Nanobody changes against an ArnR1-like winged helix-turn-helix protein

An asparagine on a helix, with glutamates about a turn further along, marks the modeled binding site on the target, an ArnR1-like winged helix-turn-helix domain-containing protein from the TACK group.

Target sequence: MKKYRSKLKIMSDMLSIIASEGRAGPTKIMYGANLSHERLVRYLNELEERGLIKEVKVEERSFYELTDKGSSFLTELRKLEAFAKAFGVEL

Starting nanobody: QVQLVESGGGLVQAGGSLRLSCAASERLSSLYAMGWFRQAPGKEREFVAAIKVAGGRTDYADSVKGRFTISRDNNKNTISLQMNSLKPEDTAVYYCAAYGLFARRPSAEEADHWGQGTQVTVSS

Computed backbone of the complex, before any changes:
Amino acid sequence: MKKYRSKLKIMSDMLSIIASEGRAGPTKIMYGANLSHERLVRYLNELEERGLIKEVKVEERSFYELTDKGSSFLTELRKLEAFAKAFGVEL
Amino acid sequence: QVQLVESGGGLVQAGGSLRLSCAASERLSSLYAMGWFRQAPGKEREFVAAIKVAGGRTDYADSVKGRFTISRDNNKNTISLQMNSLKPEDTAVYYCAAYGLFARRPSAEEADHWGQGTQVTVSS
């Protein structure tokens, strides 16, 4: 049985993959965050519009990196998750 | 299964203006980029303009820079091409195109989806 992830959890998963790689291509993000192609595109567009990631072209291929804002967002989200878990709450 | 429908074509005198629109059947937020191509009789389809969905970065063919402006309206799921200072050489069928994340550049070969086209005719 598959469990649905919240939008925030999906964004966290995507940002975490990018952070661990330093920069990540869309295929790596799609499989690592278990997303369909359509959802991948939608979330990448939203993360970029909000300034959490940026696109970098390397030899005409798209890669994504965290911005400073994106790194800060991920750090604070992880703190909130840890805090909530200390009270027995899963985010 | 994205469907693209162009509108706004027609006959206009040189120096005039037209505004083309392209409606997408899906949200623009599900697309990486969109653009316009044109094809005159006996010629190959050529790039006109493109817009990246996230951030709105634009790109134009040299022949239309300063005269044409591409824009998007995410609420209406449309892109538009404002064409000013039209010349007879702008006469062509104009096609809307859409691109996925895996397209390397905004070329005709890389487009995932095409509209059926709208005729623009610029008379002397």

All structures and binding effects here are computed, not measured. Numbering runs sequentially along each chain, without an antibody scheme.

The asparagine, target N45, hydrogen-bonds to the backbone of binder S29 and L31 in CDR1. Binder K52 in CDR2 forms salt bridges with target E48 and E55, while framework R72 pairs with target E49. From CDR3, binder L101 rests on target L40, V41 and L44, and binder F102 on target P26 and H37.

Round 1. The changes evaluated are V53T+G55F, and the result is predicted to bind far more loosely than the starting design. In CDR2, binder V53 grazes target N45 and E49, and the G55 backbone hydrogen-bonds to that glutamate. The variant cannot be placed reliably. A phenyl ring may crowd the loop or cost it a conformation that glycine allows, though this round does not separate the changes.

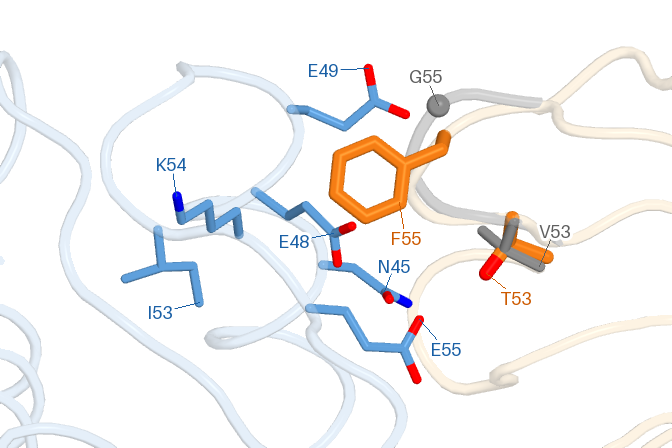
V53T+G55F laid onto the earlier pose near target N45, E48 and E49, with old side chains gray, new ones orange and target residues blue. The close-ups each come from a single predicted structure, whose polar contacts are dashed; some don't hold up in repeat predictions, and the text doesn't count them.

Round 2. Modeled here is A103G, and it appears to leave binding about the same. This CDR3 alanine only brushes target K57, and glycine is similarly peripheral to target E55, K57 and S62. Binder L101 loses its packing on target L44, and binder F102 on target H37, at no evident cost. The starting design remains the current lead.

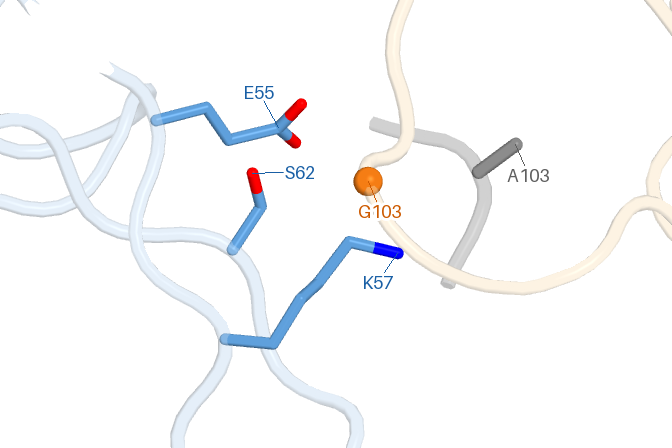
A103G near target E55, K57 and S62, with the old binder laid onto the new pose.

Round 3. With A54D, the binder's predicted hold on the target loosens sharply. The CDR2 alanine sits against target N45 and E48, whereas the aspartate variant has no dependable pose. A larger, negative side chain probably fits poorly so close to target E48 and E49.

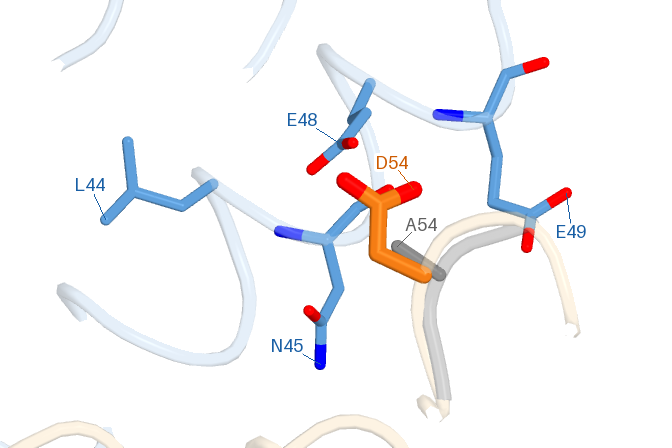
A54D laid onto the earlier pose beside target L44, N45, E48 and E49.

Round 4. It is Y32I that is evaluated, and the result is a much looser predicted binder than the current lead. The CDR1 tyrosine lies against target E55 and hydrogen-bonds to it. Isoleucine has neither the reach nor the hydroxyl for this, which may be why no convincing complex emerges.

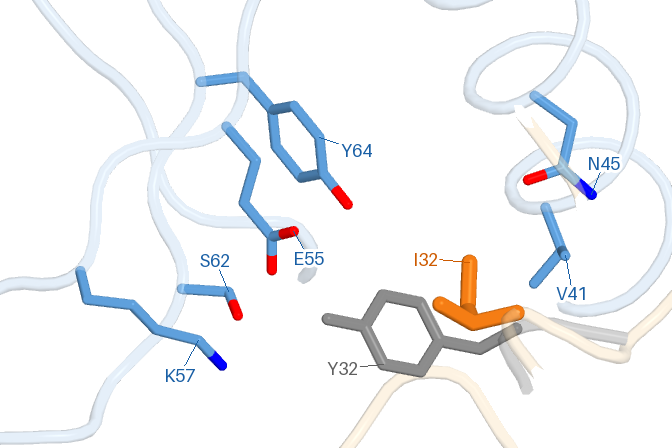
Y32I with target N45, E55, K57 and Y64.

Round 5. The model now carries S30N+L31Y, and binding appears essentially unaffected. In CDR1, N30 packs against target R42, which serine only skims, and Y31 keeps the backbone hydrogen bond to target N45. A main-chain bond can plausibly survive a change of side chain. Binder Y32 gains a hydrogen bond to target K57, while binder R105 loses its salt bridge to target E60. Neither change is kept.

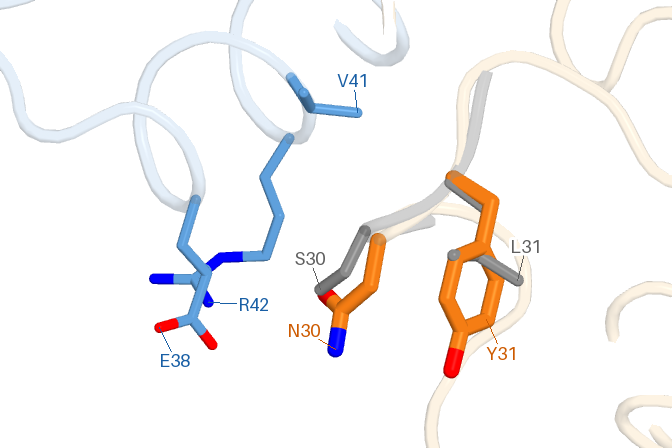
S30N+L31Y with target E38, V41 and R42.

Round 6. With Y32N, the modeled hold becomes far weaker. Tyrosine's packing and hydrogen bond at target E55 give way to an uncertain placement of the binder. Asparagine is polar but short, so this result and Y32I together suggest that the position needs both reach and a hydrogen-bonding tip.

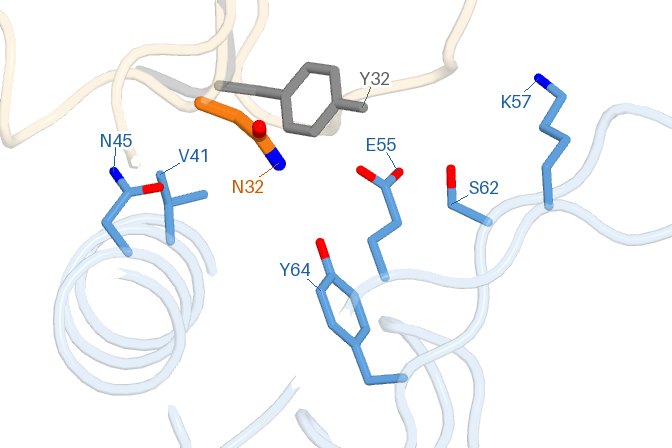
Y32N with target E55, K57, S62 and Y64.

Round 7. Under evaluation is F102T, which is predicted to bind far more loosely than the current lead. The CDR3 phenylalanine covers target P26 and H37, and with threonine no trustworthy pose is found. Proline and histidine rings are good partners for an aromatic face, which a small polar side chain probably cannot replace.

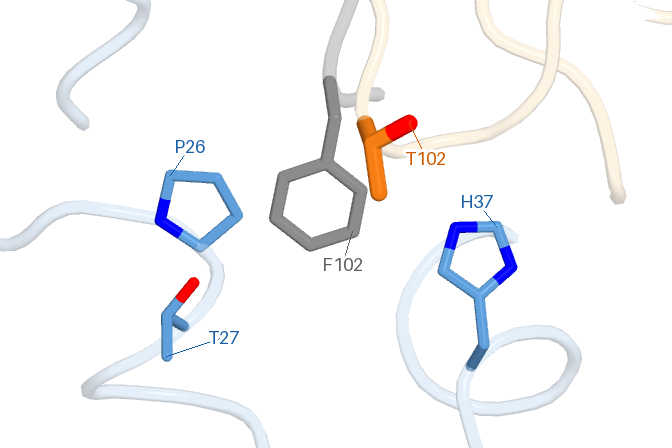
F102T laid onto the earlier pose beside target P26, T27 and H37.

Round 8. What is modeled is A54I+G55H, and it appears to impair binding severely. Binder A54 normally nestles against target N45 and E48, and the G55 backbone bonds to target E49. The variant's contacts are too uncertain to assign. Added bulk may push CDR2 off the helix, but either change could be responsible.

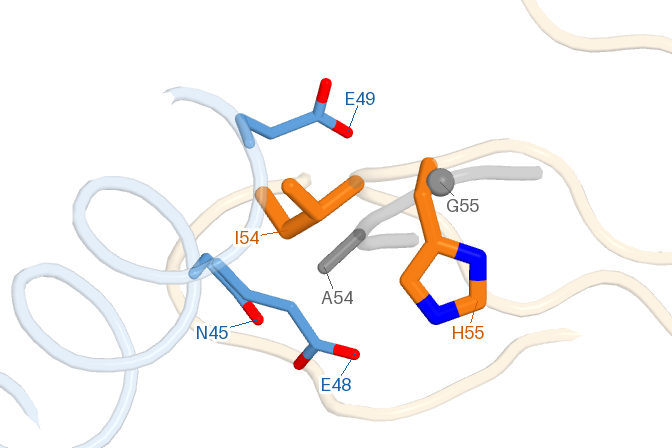
A54I+G55H laid onto the earlier pose near target N45, E48 and E49.

Round 9. With V53I, the predicted hold is about unchanged. Valine and isoleucine alike make only glancing contact with target N45 and E49, so the extra carbon seems to find room but nothing to grip. The current lead keeps valine.

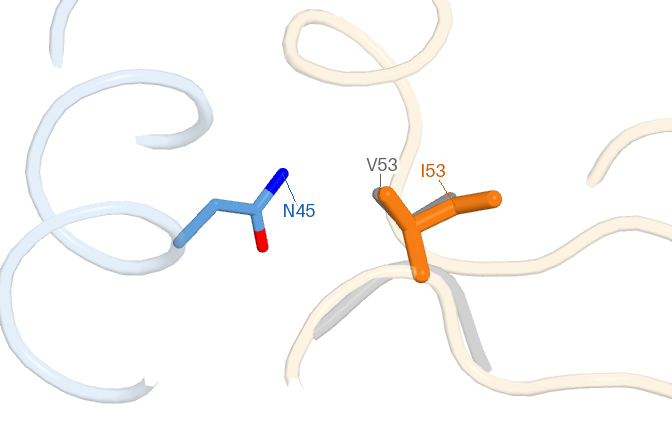
V53I beside target N45.

Round 10. G55H is evaluated alone, and the result is a far looser predicted binder than the current lead. Glycine's backbone bonds to target E49, while the histidine variant has no settled pose. This change could account for round 8 by itself, leaving the effect of A54I unknown. Together with round 1, it suggests that binder position 55 needs glycine's small size or backbone freedom.

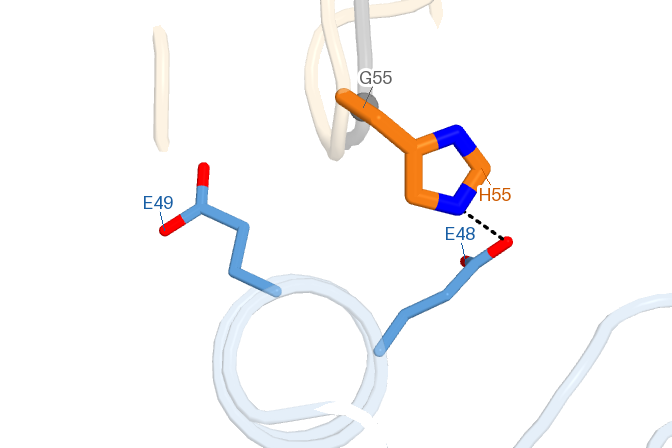
G55H beside target E48 and E49.

Round 11. Modeled in this case is S29T+L101R, which appears to leave binding much as it is. Binder T29 retains the backbone bond to target N45. Binder R101 lies against target H37, giving up leucine's contacts with target L40, V41 and L44. Binder F102 picks up target V41 and binder Y32 bonds to target K57, although binder R57 also nears that like-charged lysine. These gains and losses may cancel, and the pair is not kept.

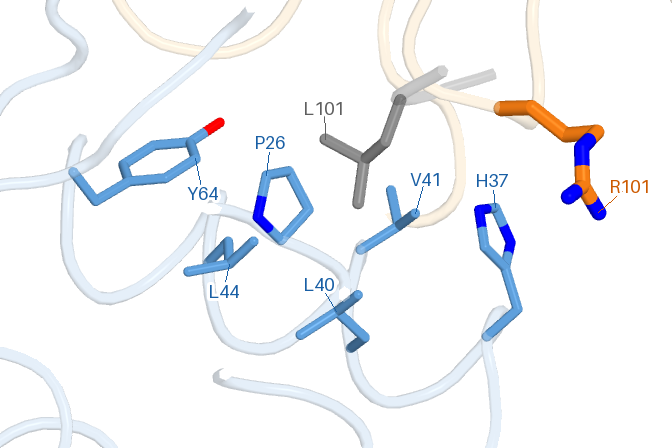
L101R with target H37, L40, V41 and L44.

Round 12. With P106Y, the predicted hold on the target tightens. Neither proline nor tyrosine at this CDR3 position touches the target consistently, so contacts do not explain the gain. Removing proline's backbone constraint may help the loop settle. This variant becomes the current lead.

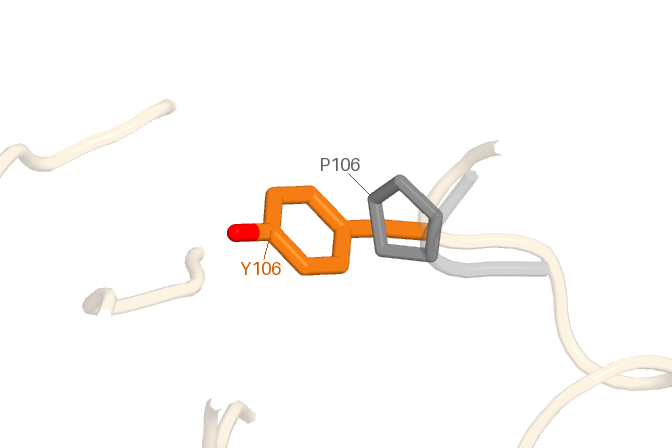
P106Y, with no target residue close enough to draw.

Round 13. The change evaluated is R104P, and the variant is expected to bind far more loosely than the current lead. Arginine here in CDR3 leans on target E60. Proline does too, and adds a backbone hydrogen bond to target K57. However, binder L101 shifts from target L40, V41 and L44 to H37, binder F102 reaches target L44, and binder R57 approaches the like-charged target K57. Proline may distort the loop. The shift at position 101 is unlikely to be the whole reason, since round 11 tolerates a similar one.

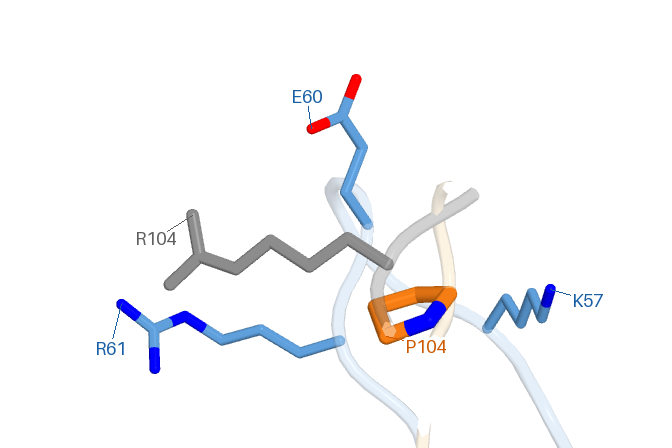
R104P with target K57, E60 and R61.

Round 14. What is modeled is Y32W+F102P, and it appears to impair binding. Binder W32 hydrogen-bonds to target Y64 in place of tyrosine's grip on target E55, and binder P102 keeps target P26 but not H37. Binder L101 again leaves its hydrophobic patch for target H37, binder R57 nears target K57, and binder R105 settles against target E60. Losing either original ring could explain the decline.

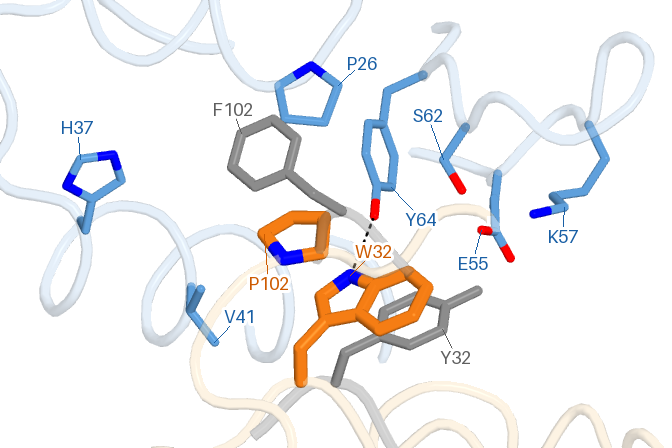
Y32W+F102P with target P26, H37, E55 and Y64.

Round 15. With L31I+F102L, the computed hold loosens. Binder I31 preserves the backbone bond to target N45, but L102 merely grazes target T27 instead of covering P26 and H37. New packing of binder S30 on target E38 and binder R105 on target E60 does not make up the difference. The missing aromatic ring is the likelier cause, given round 7, although it is not isolated here.

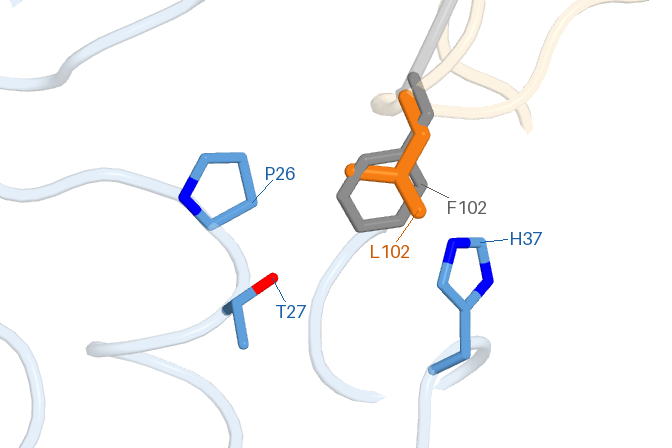
F102L with target P26, T27 and H37.

Round 16. It is A54G+Y99F that is evaluated, and the result is a tighter predicted binder than the current lead. Binder G54 trades alanine's packing on target N45 and E48 for a backbone hydrogen bond to N45. Binder V53 now packs against that asparagine, and binder R104 gains a salt bridge to target E60. CDR3 position 99 has no lasting target contact before or after. Glycine may let CDR2 sit closer to the helix, but the credit belongs to the pair, and both are carried forward.

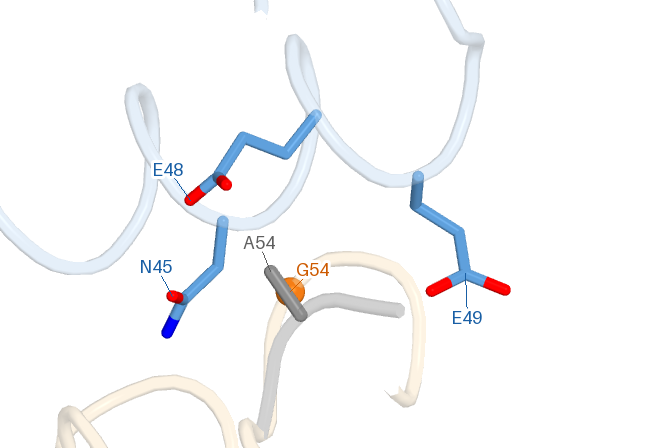
A54G with target N45, E48 and E49.

Round 17. Modeled here is M34L, and binding appears about the same. Neither side chain at this CDR1 position engages the target steadily. The salt bridge from binder R104 to target E60 disappears without a clear penalty, suggesting that it contributes little. The change is not kept.

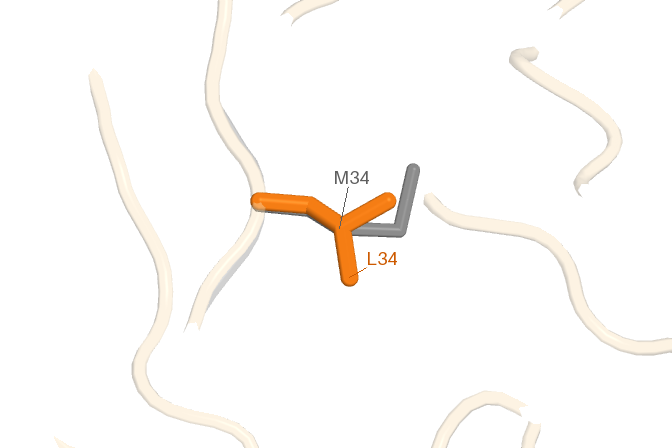
M34L, with no target residue near enough to show.

The best design is the one from round 16, carrying A54G+Y99F+P106Y. It is predicted to bind far better than the start, with moderate confidence in the modeled interface.

Final sequence: QVQLVESGGGLVQAGGSLRLSCAASERLSSLYAMGWFRQAPGKEREFVAAIKVGGGRTDYADSVKGRFTISRDNNKNTISLQMNSLKPEDTAVYYCAAFGLFARRYSAEEADHWGQGTQVTVSS

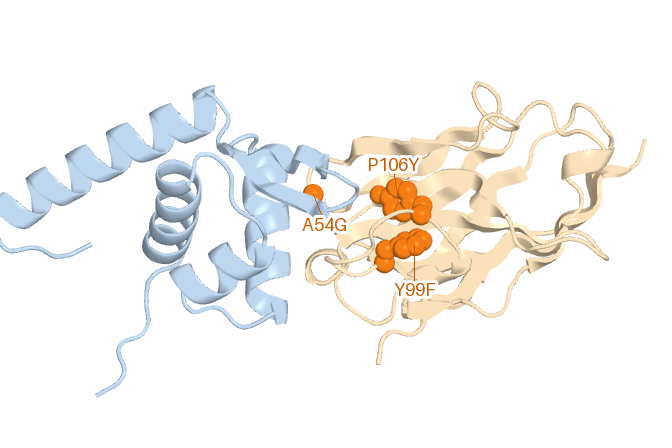
The whole final complex, with the target pale blue, the binder pale orange and side chains that differ from the start as orange spheres.

For this target, the predictions favor a binder that brings its backbone close to the helix, with positions 29, 31 and 54 bonding to target N45 and position 55 to target E49. Glycine suits binder positions 54 and 55, while the side chains at 29 to 31 and 53 allow some variation. The preferred rings are binder Y32, reaching target E55, and binder F102, covering target P26 and H37.

Positive side chains meet the acidic surface in the final model: binder K52 pairs with target E48 and E55, binder R57 with target E55, binder R72 with target E49, and binder R104 and R105 with target E60. Of these, only binder R104 is varied. Binder L101 covers the hydrophobic patch, though arginine is tolerated there alongside S29T. Away from direct contact, the predictions favor binder Y106, and F99 in company with G54. They argue against aspartate at binder position 54, bulk at 55, proline at 104, and giving up the aromatic ring at 32 or 102.